A phenylalanine sits on a helix at the binding site of this target, a SiaC family regulatory phosphoprotein domain-containing protein from Gammaproteobacteria. Beside it run a short loop and a second helix rich in acidic residues. The binder is a 112-residue nanobody, numbered sequentially rather than by an antibody scheme. All structures and binding effects here are computed, not measured.

Target: MKFEKTQRTPLVELSPESCLIKGECYPENIAEWSGPVLESLKQTMVEADSEFKVDIELYYFNSSSAKFLFDFFEFLEGSSEEGKKIRINWRYRAEDDTMQEAGEDFQEDITACEFNLVIVEYPSEEQG

Starting binder: EVQLVESGGGLVQAGGSLRLSCVASGIDIEYRVMAWYRQPPGNERDWVATILYRRTKYADSVKGRFTVSRDNAKNTLYLQMNSLEPEDTATYYCWDRESDIWGQGTLVTVSS

Backbone model:
Amino acid sequence: MKFEKTQRTPLVELSPESCLIKGECYPENIAEWSGPVLESLKQTMVEADSEFKVDIELYYFNSSSAKFLFDFFEFLEGSSEEGKKIRINWRYRAEDDTMQEAGEDFQEDITACEFNLVIVEYPSEEQG
Amino acid sequence: EVQLVESGGGLVQAGGSLRLSCVASGIDIEYRVMAWYRQPPGNERDWVATILYRRTKYADSVKGRFTVSRDNAKNTLYLQMNSLEPEDTATYYCWDRESDIWGQGTLVTVSS
Repeated sequence: MKFEKTQRTPLVELSPESCLIKGECYPENIAEWSGPVLESLKQTMVEADSEFKVDIELYYFNSSSAKFLFDFFEFLEGSSEEGKKIRINWRYRAEDDTMQEAGEDFQEDITACEFNLVIVEYPSEEQG
Repeated sequence: EVQLVESGGGLVQAGGSLRLSCVASGIDIEYRVMAWYRQPPGNERDWVATILYRRTKYADSVKGRFTVSRDNAKNTLYLQMNSLEPEDTATYYCWDRESDIWGQGTLVTVSS
């Protein structure tokens, strides 16, 4: 299942083995965008094997989109408590203090899933 | 328009307690990164505490004595200040990171 990236919403790719969330997330109506995404995750998790990998690489999200992230993590923790082995990679650019801080906050809260803080290396300037 | 209005300041004896309130309008404070700062008389504004999505951080000078919390139903951020010391005397400000809006401040005076 795939939710295409838009100007205000990230790419979401789902398979029985993995979930990728990449881009920026600040839709005008978070519930309208995130409802179908969370429903697809729930359906995918029914079909998933014992292991599931989640990669999240957000460059911006607003306060309303944080609600989606908490619902998303809550579902993953519930799935892990039911026996799935879930590994979450919070990917952020080295210079992005805001995304690093968010990842650290989520990591302290999330205890039922493996939660990794992963620095992605991009040059801070253009490469010639 | 975003507005933050602090209240609850006043005069208190050392060892006492106060709870400051920051009532927000124009935003929903749930899932907002917000903070308390304070400005002692004649000094620069100092960071006191931050409430992230679910977690809180505190300046070393207030850790264990101050607690930041929010009541989403009242759209209000709180700062519970216990075991107050004269050096806690300052004007306390509420700040919302996303809007970069500050409140007007509320004065806390701690007498020895």

Initially, the binder's CDR1 and CDR2 meet around that phenylalanine, target F70. CDR2 also follows the acidic helix, while CDR3 reaches target N62, S63 and E101. Each variant makes one change to the reference, meaning the best design so far.

## Y31H

Y31H is predicted to weaken binding. In CDR1, the tyrosine rests against target A66, K67 and F70, whereas histidine keeps only K67 and F70. A smaller, more polar ring probably covers this patch less well, despite new hydrogen bonds elsewhere. The tyrosine stays.

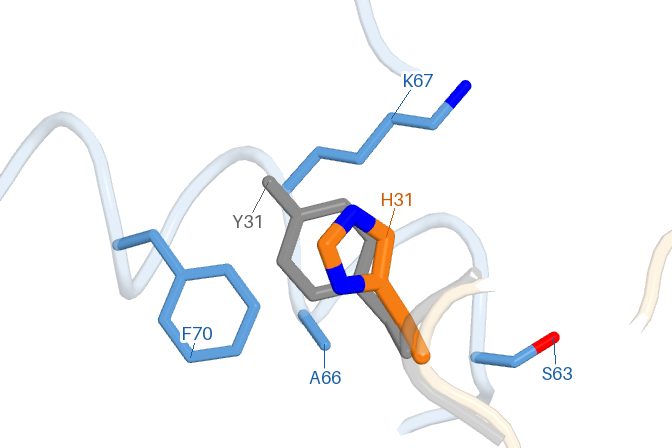
Y31H beside target S63, A66, K67 and F70, with the old side chain gray, the new one orange and target residues blue. These views use one predicted model apiece and draw its polar contacts as dashes; the discussion ignores those that don't recur across predictions.

## R97W

What R97W does to predicted binding is weaken it sharply. This CDR3 arginine forms a salt bridge with target E101, and the variant has no reliable docked position. Tryptophan cannot pair with the charge, and its bulk may also be a problem.

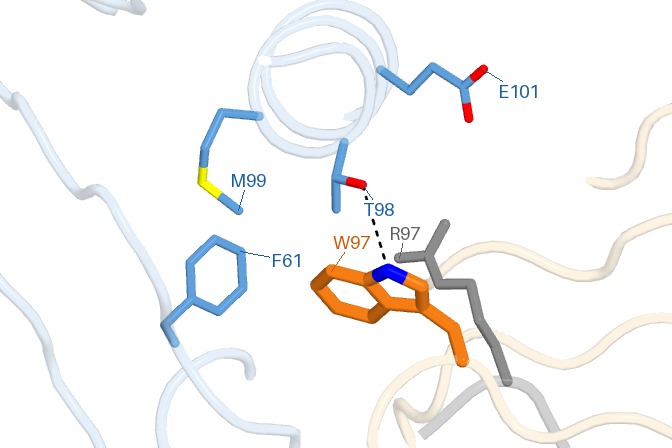
R97W beside target F61, T98, M99 and E101.

## R55D

The computed effect of R55D on binding is about neutral. The CDR2 arginine lies against target D105 and E108. Aspartate puts a negative charge near both, and binder R32 loses target S63, yet the backbone hydrogen bond from position 55 to D105 survives. That suggests the backbone matters more here than the side chain. The reference is unchanged.

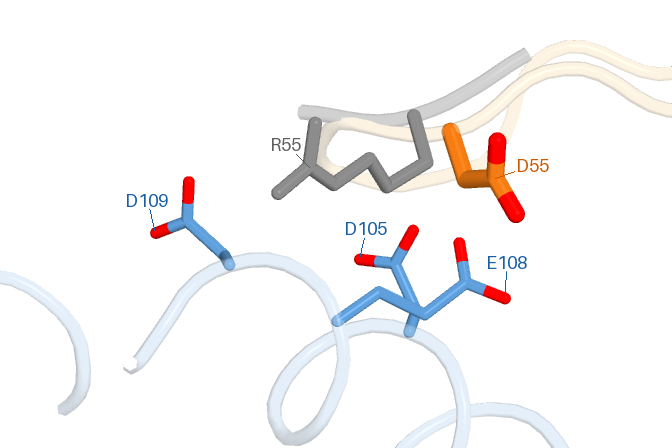
R55D beside target D105, E108 and D109.

## Y31F

The complex with Y31F is likely about as tight as the reference. Phenylalanine keeps the contacts with target A66, K67 and F70 and adds S63, so the tyrosine hydroxyl looks dispensable. The change is not carried forward.

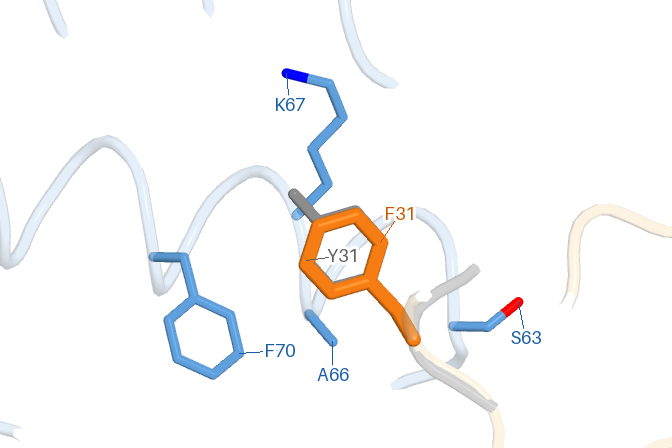
Y31F beside target S63, A66, K67 and F70.

## Y31W

Y31W has essentially no effect on predicted binding. Tryptophan trades target A66 for S63 while holding K67 and F70. Histidine also loses A66, so that contact alone cannot explain the outcomes, and a broad hydrophobic ring seems to be what counts. Y31 remains.

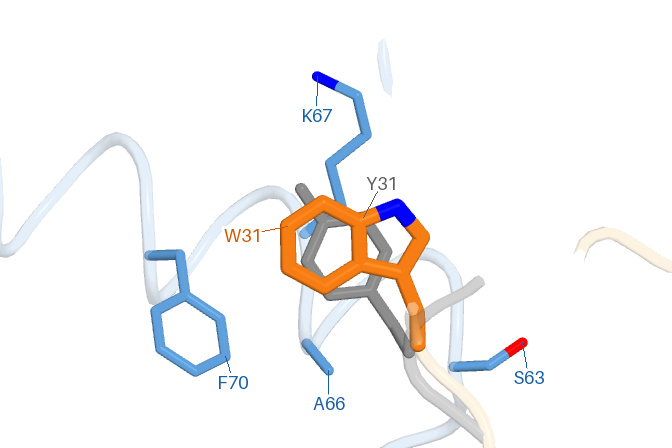
Y31W beside target S63, A66, K67 and F70.

## E98N

What E98N does to modelled binding is weaken it greatly. The CDR3 glutamate leans on target N62 and hydrogen-bonds to the backbone of S63. With asparagine, the binder cannot be placed confidently. The side chain is both shorter and uncharged, and either difference could matter.

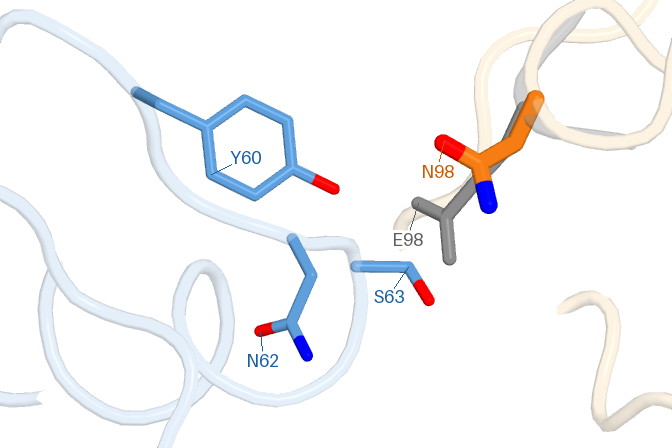
E98N, laid onto the reference pose, beside target Y60, N62 and S63.

## Y31V

The predicted effect of Y31V on binding is negative. Valine touches target S63 and K67 but misses A66 and F70, apparently too short to replace the ring. Binder R32 also stops packing against target S63, and binder Y53 loses target A102.

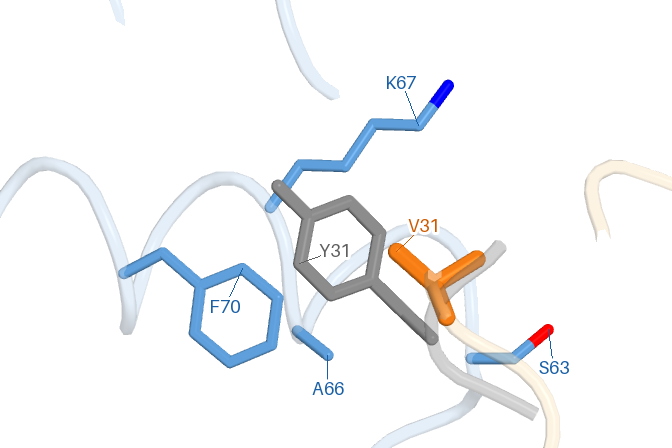
Y31V beside target S63, A66, K67 and F70.

## E98Q

The complex with E98Q is likely far looser than the reference. Glutamine has the length to reach target N62 and S63, yet no dependable binding mode emerges. This points to the charge, since a carboxylate is a stronger hydrogen-bond acceptor than an amide.

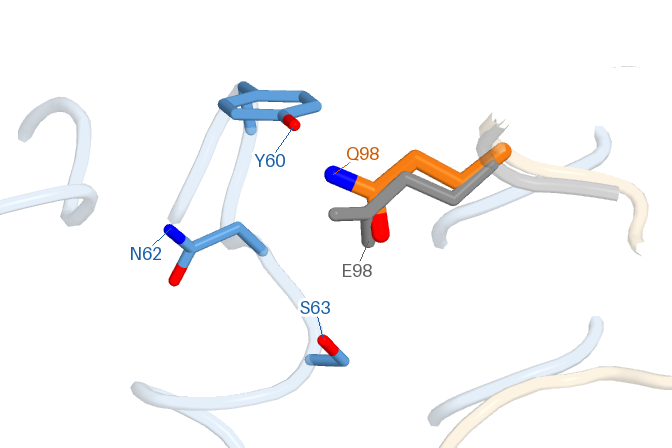
E98Q, laid onto the reference pose, beside target Y60, N62 and S63.

## R32H

R32H is predicted to improve binding. At this CDR1 position, histidine touches and hydrogen-bonds to target S63 just as arginine does. Elsewhere, binder Y31 gains target S63 and binder R55 gains a salt bridge to target E104. The local contacts do not explain the gain, though a less flexible side chain may cost less to hold in place. This variant becomes the reference.

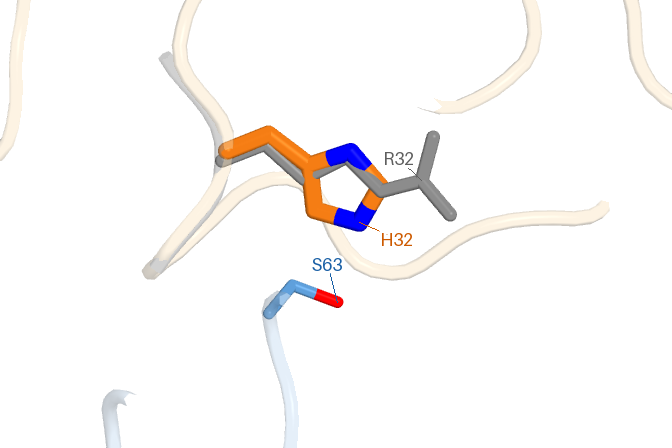
R32H beside target S63.

## Y31P

What Y31P does to computed binding is weaken it severely. The tyrosine now spans target S63, A66, K67 and F70, and with proline the docking becomes uncertain. Proline removes the aromatic surface and may also distort CDR1.

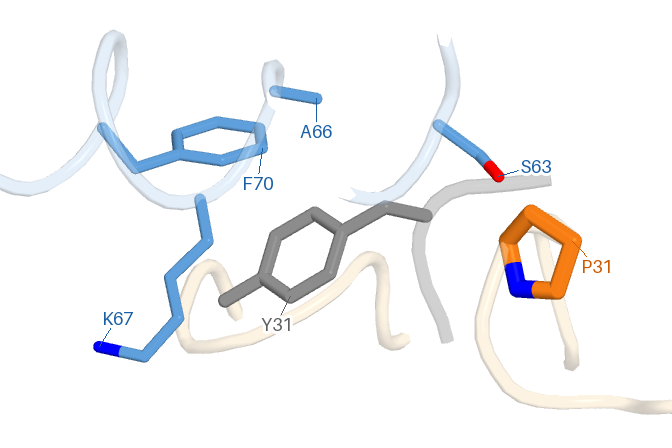
Y31P beside target S63, A66, K67 and F70.

## E98Q with H32 present

The effect of E98Q on predicted binding is again strongly negative. In this reference, the glutamate hydrogen-bonds to both the side chain and backbone of target S63. Glutamine once more leaves the binder without a convincing placement, so the preference holds with either residue at binder position 32.

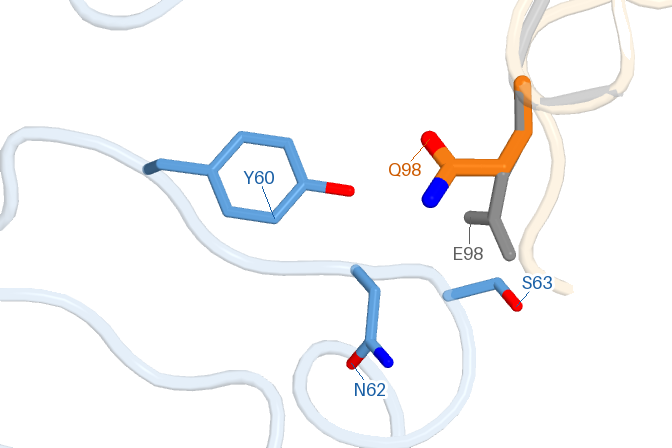
E98Q, laid onto the reference pose, beside target Y60, N62 and S63.

## R55G

The complex with R55G is likely tighter than the reference. Glycine gives up the arginine's packing and its salt bridges to target E104 and E108, keeping only the backbone hydrogen bond to D105. Binder L52 now touches D105, and binder Y53 swaps packing against it for a backbone hydrogen bond.

Exposed salt bridges often contribute little, which fits the tolerance for aspartate here. Glycine may also let CDR2 settle more comfortably around D105. This is the new reference.

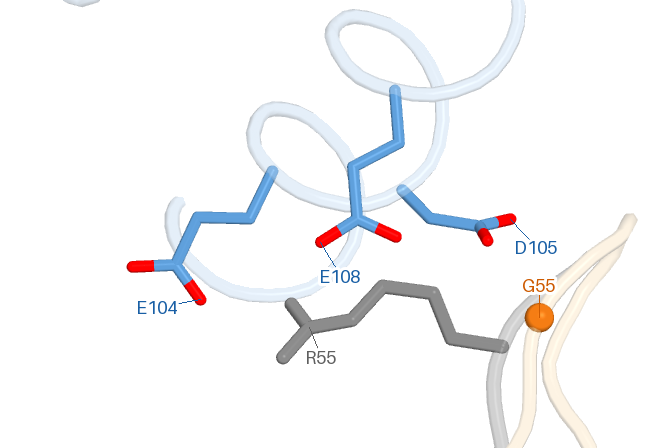
R55G beside target E104, D105 and E108.

## Y53I

Y53I is predicted to weaken binding drastically. This CDR2 tyrosine nestles among target F61, A66, F70 and F106, with its backbone bonded to D105. Isoleucine yields no trustworthy complex, probably because a short, branched side chain cannot fill this aromatic pocket.

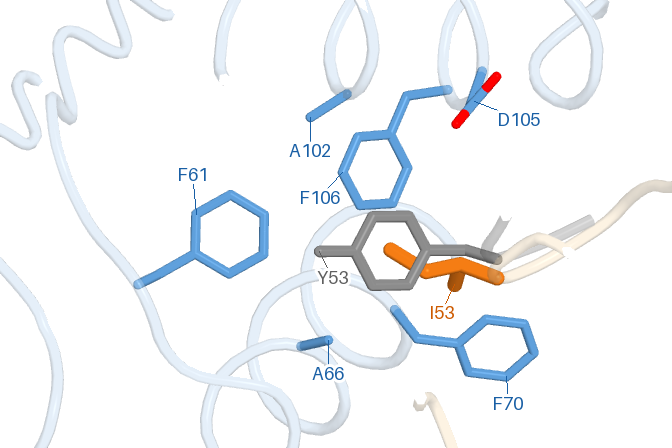
Y53I beside target F61, A66, F70, A102, D105 and F106.

## Y53L

What Y53L does to expected binding is weaken it greatly. Leucine branches farther from the backbone than isoleucine, but the binder again lacks a clear position on the target. Hydrophobicity alone seems insufficient among these phenylalanines, and the tyrosine's reach and flat ring probably matter.

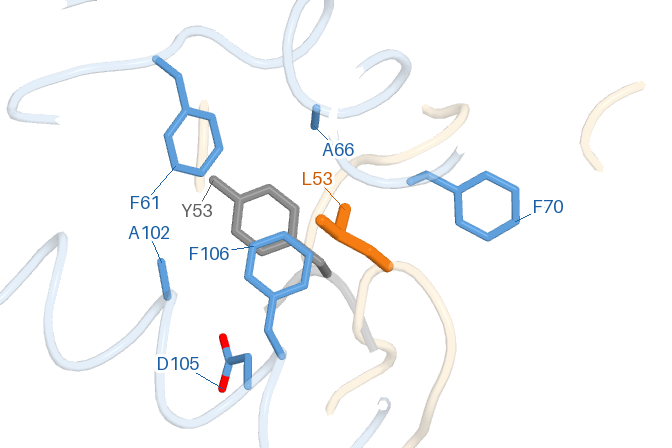
Y53L beside target F61, A66, F70, A102, D105 and F106.

## E98D

The modelled effect of E98D on binding is negative. Aspartate keeps the hydrogen bonds to target S63 but loses N62. Binder Y31 also loses its contact with S63, and binder H32 its hydrogen bond there. The drop is milder than with either amide, suggesting that charge matters most and length refines the fit.

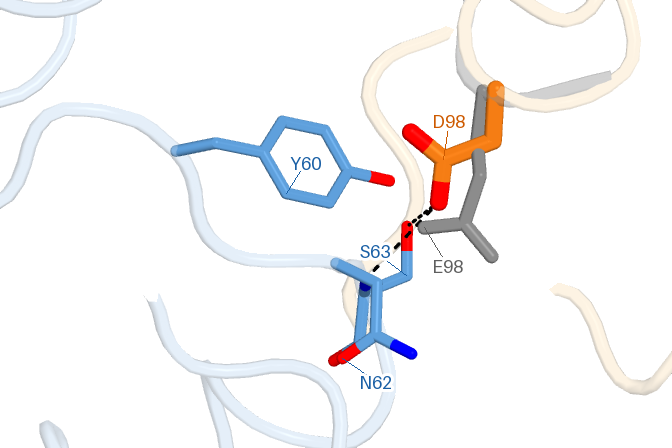
E98D beside target Y60, N62 and S63.

## R54A

The complex with R54A is likely tighter than the reference. In CDR2, alanine keeps the arginine's contacts with target F70 and D109 and its backbone hydrogen bond to D105, losing only the salt bridge to D109. The contacts offer no direct explanation, but a methyl group may supply the useful packing without a long side chain to accommodate. The reference now carries A54.

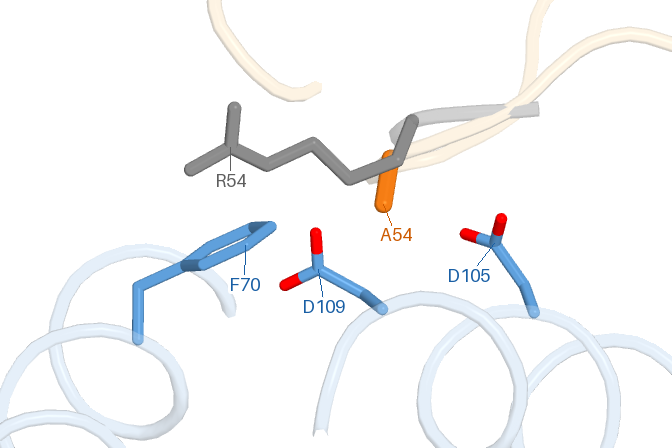
R54A beside target F70, D105 and D109.

## A54Y

A54Y is predicted to weaken binding heavily. Alanine sits against target F70 and D109, and with tyrosine there the complex cannot be modelled confidently. A rigid ring may crowd a spot where alanine fits and a flexible arginine can bend away.

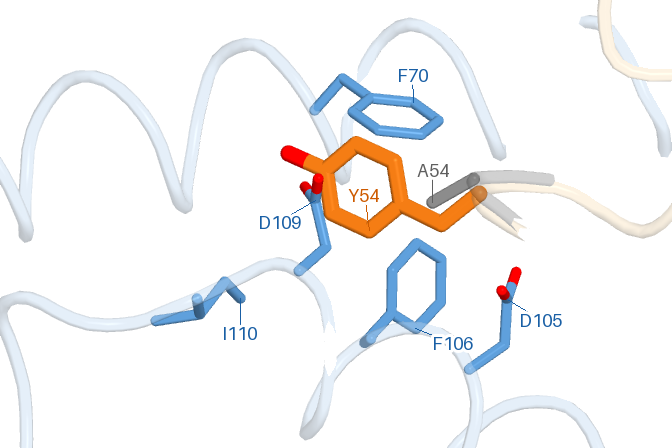
A54Y, laid onto the reference pose, beside target F70, D105, F106, D109 and I110.

## E98S

What E98S does to predicted binding is weaken it substantially. Serine, short and uncharged, keeps no stable contact with the target, giving up N62 and S63. The salt bridge from binder K57 to target E101 also disappears, hinting that the glutamate helps position the wider interface.

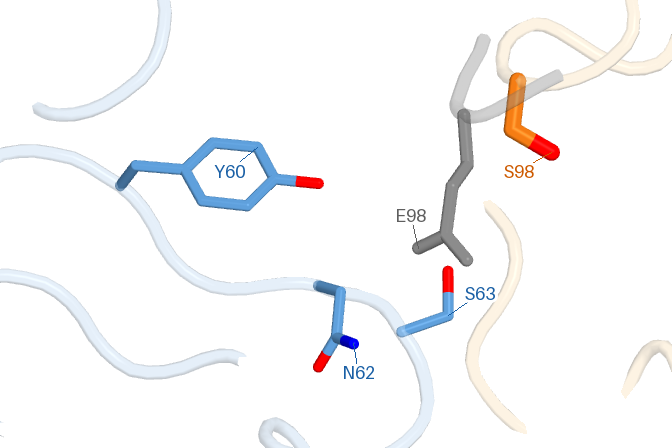
E98S beside target Y60, N62 and S63.

## What the target wants

The best design carries R32H, R55G and R54A. It has a confidently modelled interface and is predicted to bind far better than the start.

Final binder: EVQLVESGGGLVQAGGSLRLSCVASGIDIEYHVMAWYRQPPGNERDWVATILYAGTKYADSVKGRFTVSRDNAKNTLYLQMNSLEPEDTATYYCWDRESDIWGQGTLVTVSS

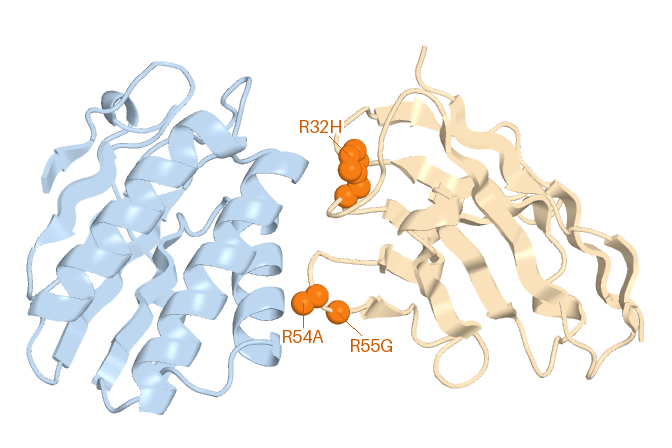
The final complex, with the target pale blue, the binder pale orange and side chains that differ from the start as orange spheres.

The predictions favor aromatic binder residues around target F70. Y53 occupies the pocket formed with target F61, A66, A102 and F106, where neither leucine nor isoleucine substitutes. Binder position 31 takes tyrosine, phenylalanine or tryptophan, but does worse with histidine or valine and far worse with proline.

At target N62 and S63, they favor glutamate at binder position 98, with histidine rather than arginine at 32. Shortening the glutamate costs predicted affinity, and the uncharged replacements cost much more. Target E101 pairs with binder R97 and K57 and touches binder L52. Of these, only R97 is tested, and tryptophan there is strongly disfavored.

Around target D105, the predictions favor small side chains, alanine at binder position 54 and glycine at 55, with the CDR2 backbone supplying the hydrogen bonds. Avoid tyrosine at 54, and do not assume that every acidic residue on this helix needs an arginine opposite it.